Client: The target is adenine phosphoribosyltransferase from Roseiflexus castenholzii.

Target sequence: MTINLTDLIRNVPDFPVPGIQFKDITPLLQHGAAFKQVIDTLAARYEGRSLDAVVGVESRGFIFSAPLAYRLGIGLVPIRKPGKLPWETFAVEYDLEYGSNKLEMHRDALDPGARVVVIDDVLATGGTVAAACQLVETAGAVVEEVACLIELTLLKGRERLANYSFFSMLQY

Starting minibinder: SRRRRELAREVLELLRKVYDDYDDDEVEQRFDFVMASAAKIKDDEDYEKWMEEQIEILKEMLAEKEAERARR

Predicted complex (target, then binder):
């Protein structure tokens, strides 16, 4: 039985400011069968692709990347904001329309030639995930696909990921 | 445009101040939904006016937060 996941995404009007329609995923997370369905769908997509790791973007991306890595029986590689990882890192600085940001990944996290999937919870402008893909490539590894739970389509992040295969579970 | 980027930066900076006790990724997600709503506005003048209105609302929220902290 397939659960309609959009029924479990709470629309919170006027949050954080008037005129906004915020999408709250917590009812989906609290629904065990729906959360299982999200992970099972991703796992079915990726089992058989011989992936070496799941790369997860902090911190809400870990909600999905960690159980996926467990389900596939492969390791999880976190990508985090500067200063949060405790060992030697590759770093990437990336420009956003509204500023710049920086992400880090441990230098020893991926062997050259490793194949990975990059997981986040929400694709907005795509800057964060594109930078995550660059970190993977800096390590000499290969991004098999980028996946997210929610794509905010009007922000056109998919276009920023044009060099990668991309999958989104829900589109708003 | 340069003006759209300036407005977006100001919204993000104000959100960071209003929600200075929240994790960075929570604040950024709130910003992403503000920008998703702004993206529905096709006319440049309407977009800029709407964004300027959000900036004013955020400034009022920040002033209220600072007043609350001063009363403690």
């Amino acid at each position: 039985m397939t659960i309609n996941l959009t029924d479990l995404i709470r629309n919170v009007p006027d949050f954080p400011v008037p005129g906004i329609q915020f999408k709250d995923i917590t009812p989906l997370l609290q629904h065990g069968a729906a959360f299982k369905q999200v992970i099972d769908t991703l796992a079915a997509r990726y089992e058989g692709r011989s992936l070496d790791a799941v790369v997860g973007v902090e911190s809400r991306g870990f909600i999905f990347s960690a159980p996926l890595a467990y389900r596939l029986g492969i390791g999880l590689v976190p990508i985090r904001k500067p200063g949060k990882l405790p060992w030697e890192t590759f770093a990437v600085e990336y420009d956003l329309e509204y500023g710049s940001n920086k992400l880090e990944m441990h230098r020893d996290a991926l062997d050259p030639g490793a194949r990975v999937v990059v997981i986040d919870d929400v694709l907005a402008t795509g800057g964060t995930v594109a930078a995550a893909c660059q970190l993977v490539e800096t390590a000499g590894a290969v991004v098999e696909e980028v996946a997210c739970l929610i794509e905010l389509t009007l922000l056109k992040g998919r276009e920023r990921l044009a060099n990668y295969s991309f999958f989104s579970m829900l589109q708003y | 445009s340069r003006r759209r980027r300036e407005l977006a930066r100001e919204v993000l900076e104000l959100l960071r101040k209003v929600y200075d006790d929240y994790d960075d990724d929570e604040v950024e997600q709130r910003f992403d939904f503000v920008m998703a709503s702004a993206a529905k506005i096709k006319d440049d003048e309407d977009y800029e006016k709407w964004m300027e209105e959000q900036i004013e609302i955020l400034k009022e929220m920040l002033a209220e937060k600072e007043a609350e902290r001063a009363r403690r």

Consultant: All structures and outcomes here come from computed predictions of the interface, not from measurements.

Client: What do E28K and D32I in the binder's second helix do?

Consultant: They are predicted to impair binding severely, leaving no reliable pose. Binder Glu28 forms a salt bridge with target Lys81, and Asp32 rests against target Ala124. Lysine may repel Lys81, though isoleucine could share the blame.

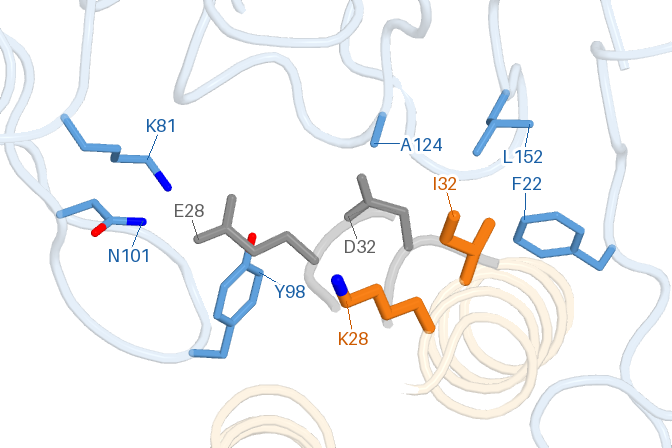
E28K and D32I overlaid on the earlier pose near target Lys81 and Ala124, with old side chains gray, new ones orange and target residues blue. These views use one predicted model apiece and draw its polar contacts as dashes; the text counts only contacts that most of the models share.

Client: And F31Q with F33Y, on the same helix?

Consultant: That scores below the start. Gln31 gives up phenylalanine's contact with target Tyr98. Tyr33 stays against target Phe22, Lys23 and Leu152, adding a hydrogen bond to the Lys23 backbone, but binder Asp25 loses its hydrogen bonds to target Ser59. The losses may outweigh the gains.

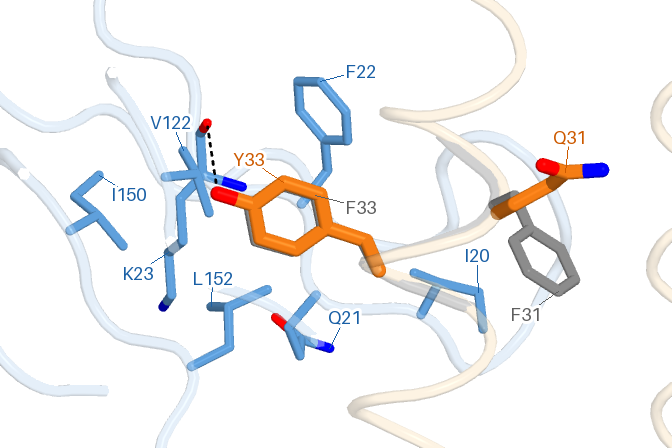
F31Q and F33Y, with target Phe22, Lys23 and Leu152.

Client: What about L12F in helix 1 and Q54I in helix 3?

Consultant: They are expected to help, and both carry forward. Phe12 keeps leucine's contact with target Tyr98, while Ile54 settles against target Val17, which glutamine only grazes. Better nonpolar packing at either site could explain it.

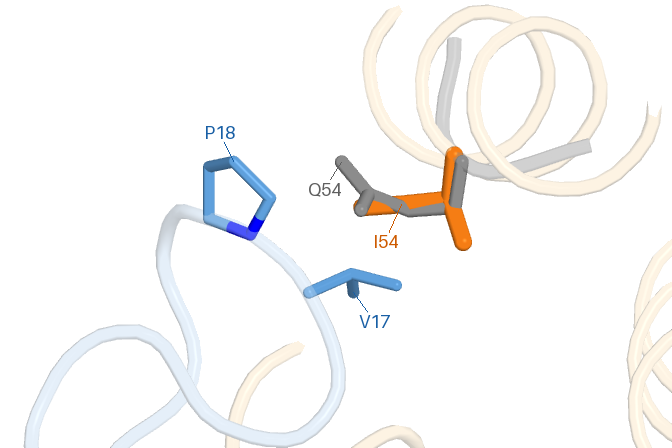
Q54I beside target Val17 and Pro18.

Client: How do L15M and I57V fare on those helices?

Consultant: They score level with the best design so far and are not kept. Either residue at 15 merely brushes target Pro16. The shorter Val57 holds target Val17 but loses Pro18.

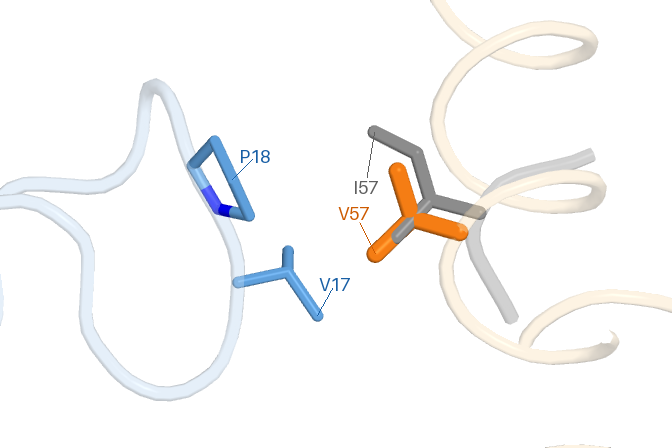
I57V beside target Val17 and Pro18.

Client: What happens with R9P and L58E?

Consultant: This variant is expected to be a much weaker binder, with no dependable pose. Binder Arg9 touches target Tyr98 and hydrogen-bonds to the Glu97 backbone; binder Leu58 meets target Val17. Proline may distort helix 1, and glutamate brings charge to a nonpolar contact.

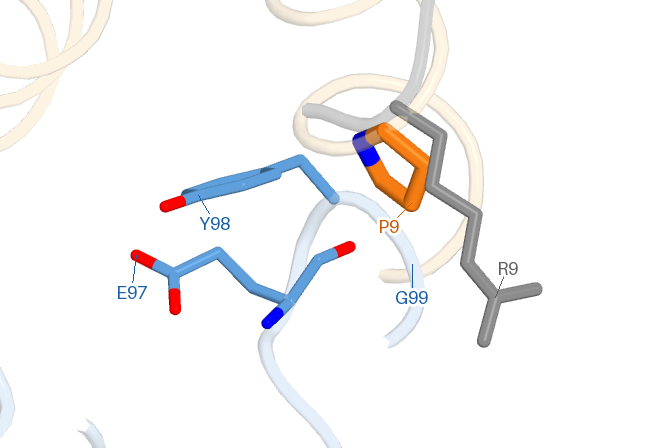
R9P overlaid on the earlier pose near target Glu97 and Tyr98.

Client: And Y19F in the binder's loop, with D25S in helix 2?

Consultant: They score far below the best design so far, and placement is uncertain. Binder Tyr19 lies against target Pro16, while Asp25 hydrogen-bonds to target Ser59 and Arg60 and pairs with Lys81. Short, uncharged serine probably cannot sustain that network, although its effect is not isolated.

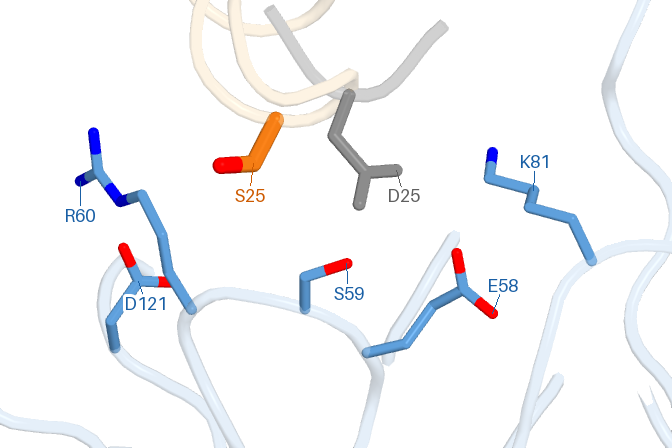
D25S among target Ser59, Arg60 and Lys81.

Client: What does a round with D25P and F33Y give?

Consultant: It is predicted to bind worse. Tyr33 retains the ring's packing partners, but Pro25 only skims target Ser59. Proline has neither a carboxylate nor a backbone NH, which plausibly explains the missing polar contacts.

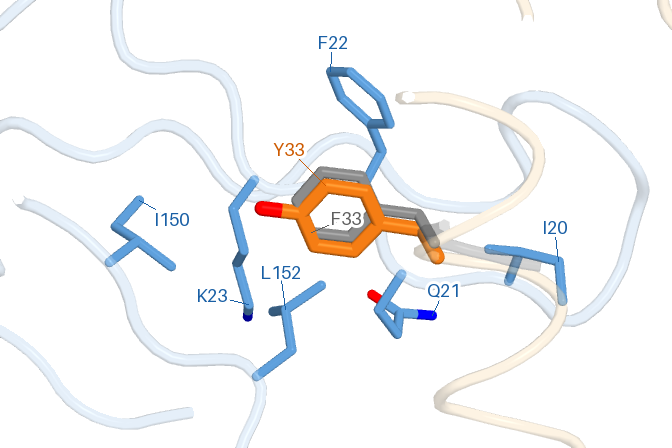
F33Y beside target Phe22, Lys23 and Leu152.

Client: How about F12L with F33Q?

Consultant: Those are expected to hurt badly, and no clear pose emerges. The starting design already accommodates Leu12 against target Tyr98, so suspicion falls on polar Gln33, which removes the ring lying against target Phe22, Lys23 and Leu152.

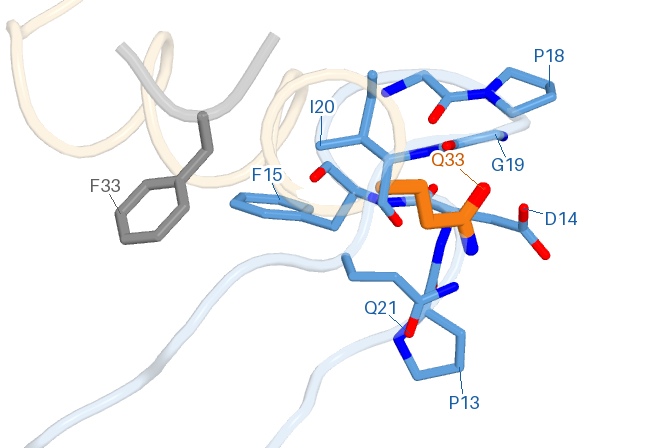
F33Q overlaid on the earlier pose, with target Phe15, Val17 and Ile20.

Client: What of R9I, D25A and F33E together?

Consultant: Binding is predicted to be far worse, with no trustworthy pose. The substitutions remove side chains that hydrogen-bond to target Glu97 and Ser59, and replace the ring beside target Phe22 with a charge. Any could be responsible.

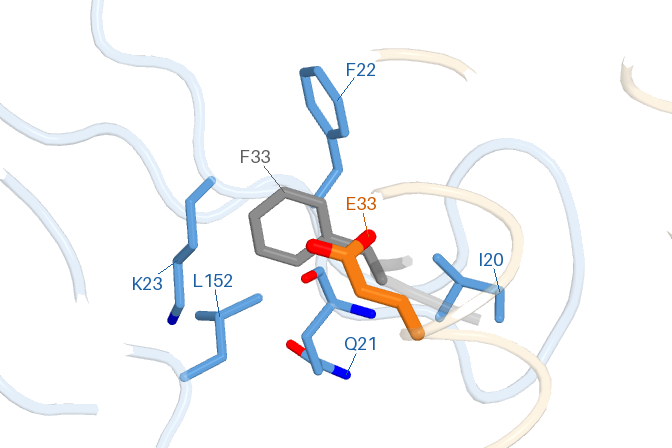
F33E with target Phe22, Lys23 and Leu152.

Client: And R9F with M61F?

Consultant: This pair scores far below the best design so far and cannot be placed reliably. Phenylalanine cannot reproduce arginine's hydrogen bond to the target Glu97 backbone. Binder Met61, in helix 3, only grazes target Pro16 and Val17, and a rigid ring might fit poorly there.

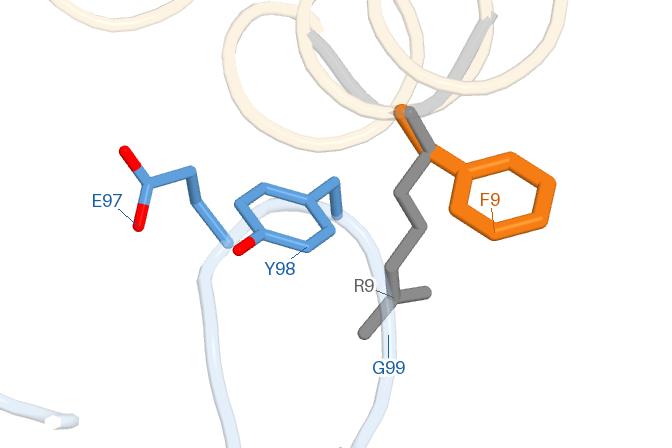
R9F overlaid on the earlier pose near target Glu97 and Tyr98.

Client: What do F33L and V34E do?

Consultant: They are predicted to impair binding greatly, leaving the pose unresolved. Binder Val34 sits against target Pro16 and Ile20, where burying glutamate is probably costly. Leu33 also offers target Phe22 less surface than a ring does.

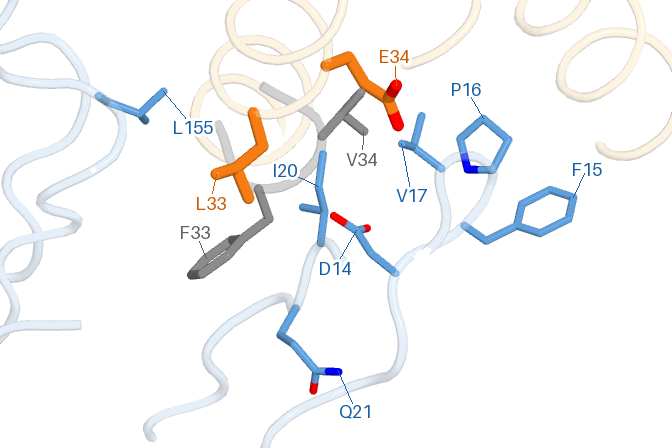
F33L and V34E with target Pro16 and Ile20.

Client: How does the combination of A8I, R9F and D24W fare?

Consultant: It is expected to be a far weaker binder, again without a settled pose. Binder Ala8 lightly touches target Glu97 and Tyr98, as binder Asp24 does target Lys81. Added bulk may crowd these edges, or losing Arg9 may suffice.

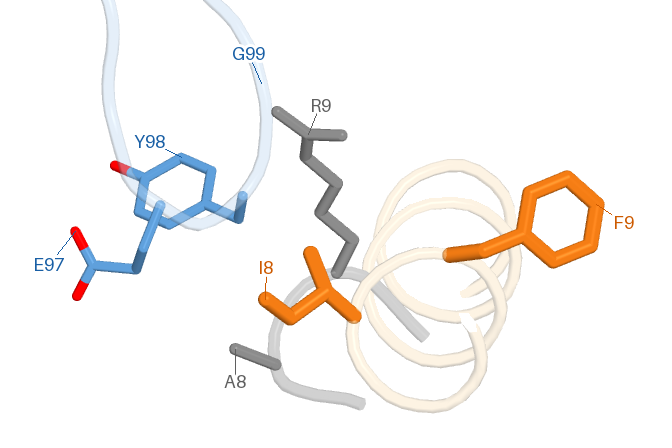
A8I and R9F overlaid on the earlier pose near target Glu97 and Tyr98.

Client: What about L15H and Q29F?

Consultant: They are expected to hurt. His15 engages target Pro16 more closely, and Phe29 adds target Val122 to glutamine's partners, Phe22 and Arg60. Binder Ile57 loses target Val17, but with other packing gained, the contacts do not readily explain the result.

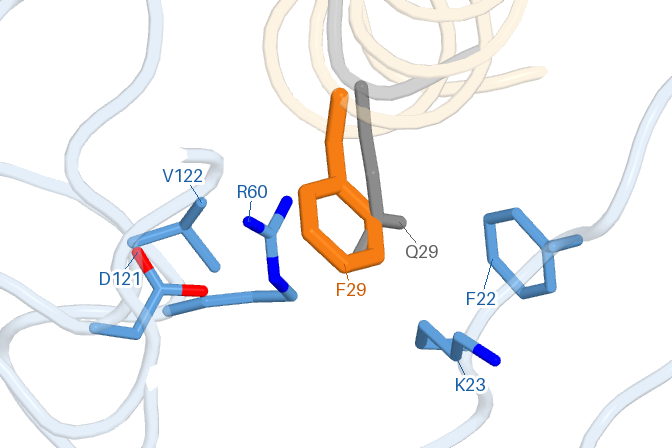
Q29F among target Phe22, Arg60 and Val122.

Client: And a round with F33Y, S37A and I54K?

Consultant: It is predicted to improve binding, and all three carry forward. Tyr33 keeps the same partners, and Ala37 nestles against target Ile20, which serine hardly contacts. Lys54 retains target Val17 and adds a hydrogen bond to the Pro18 backbone. Its hydrocarbon stem and polar tip seem suited to that loop, though the credit cannot be divided.

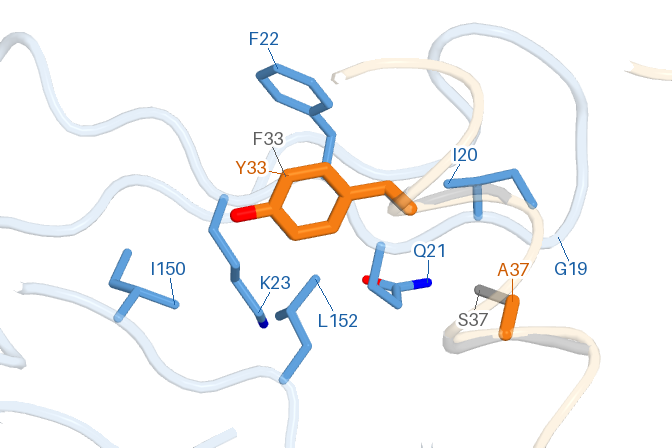
F33Y and S37A with target Ile20, Phe22 and Leu152.

Client: What follows from F12L and A37S?

Consultant: Predicted binding is essentially unchanged, so Phe12 and Ala37 stay. Leu12 still reaches target Tyr98, while Ser37 eases away from target Ile20. This hints that position 54 matters more in the earlier gains.

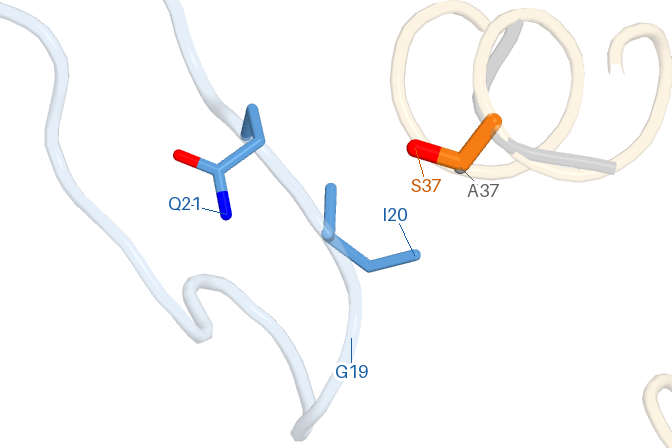
A37S beside target Gly19, Ile20 and Gln21.

Client: How about R30W with Y33F?

Consultant: This scores above the best design so far, and both are kept. Trp30 preserves arginine's contacts with target Phe15 and Pro16 and also reaches Phe22, suggesting that its broad ring suits this aromatic patch. Phe33 packs as tyrosine does. Binder Tyr19 gains target Phe15 and a hydrogen bond to the Pro16 backbone, while binder Gln29 loses target Phe22.

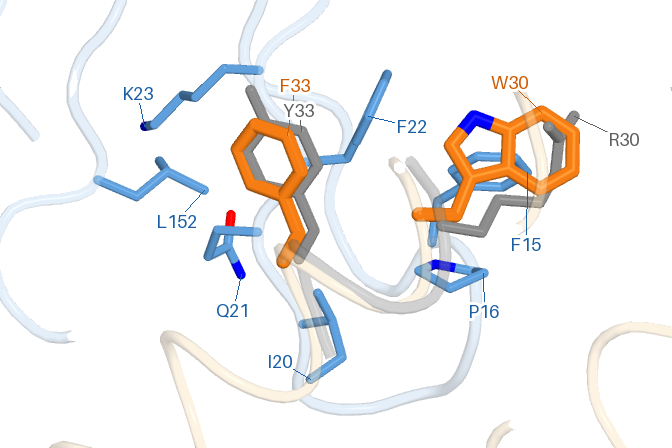
R30W and Y33F with target Phe15, Pro16, Phe22 and Leu152.

Client: Which design is best overall?

Consultant: That one, carrying L12F, R30W, S37A and Q54K. It is predicted to bind far better than the start, with a confidently modelled interface.

Final sequence: SRRRRELAREVFELLRKVYDDYDDDEVEQWFDFVMAAAAKIKDDEDYEKWMEEKIEILKEMLAEKEAERARR

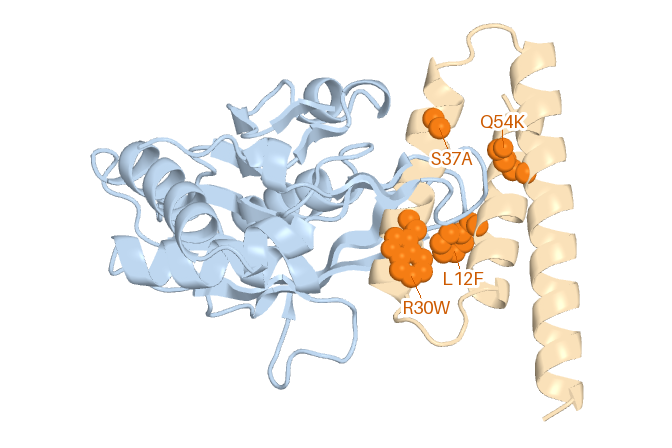
The final complex, with the target pale blue, the binder pale orange and side chains that differ from the start as orange spheres.

Client: What does this target want from a binder?

Consultant: The predictions favor nonpolar coverage of the target's Phe15 to Lys23 stretch: tryptophan at binder position 30, phenylalanine or tyrosine at 33, valine at 34, and aliphatic side chains at 57 and 58. Binder Tyr19 and Lys54 combine packing with hydrogen bonds to that stretch's backbone.

They also favor surrounding target Tyr98 with binder Arg9, Phe31 and either leucine or phenylalanine at 12, while acidic binder Asp25 and Glu28 face target Ser59, Arg60 and Lys81.

They disfavor replacing binder Arg9 or Asp25, reversing the charge at 28, glutamine at 31 or 33, and glutamate at 33, 34 or 58. Each of those substitutions comes with others, so the individual warnings remain inferences.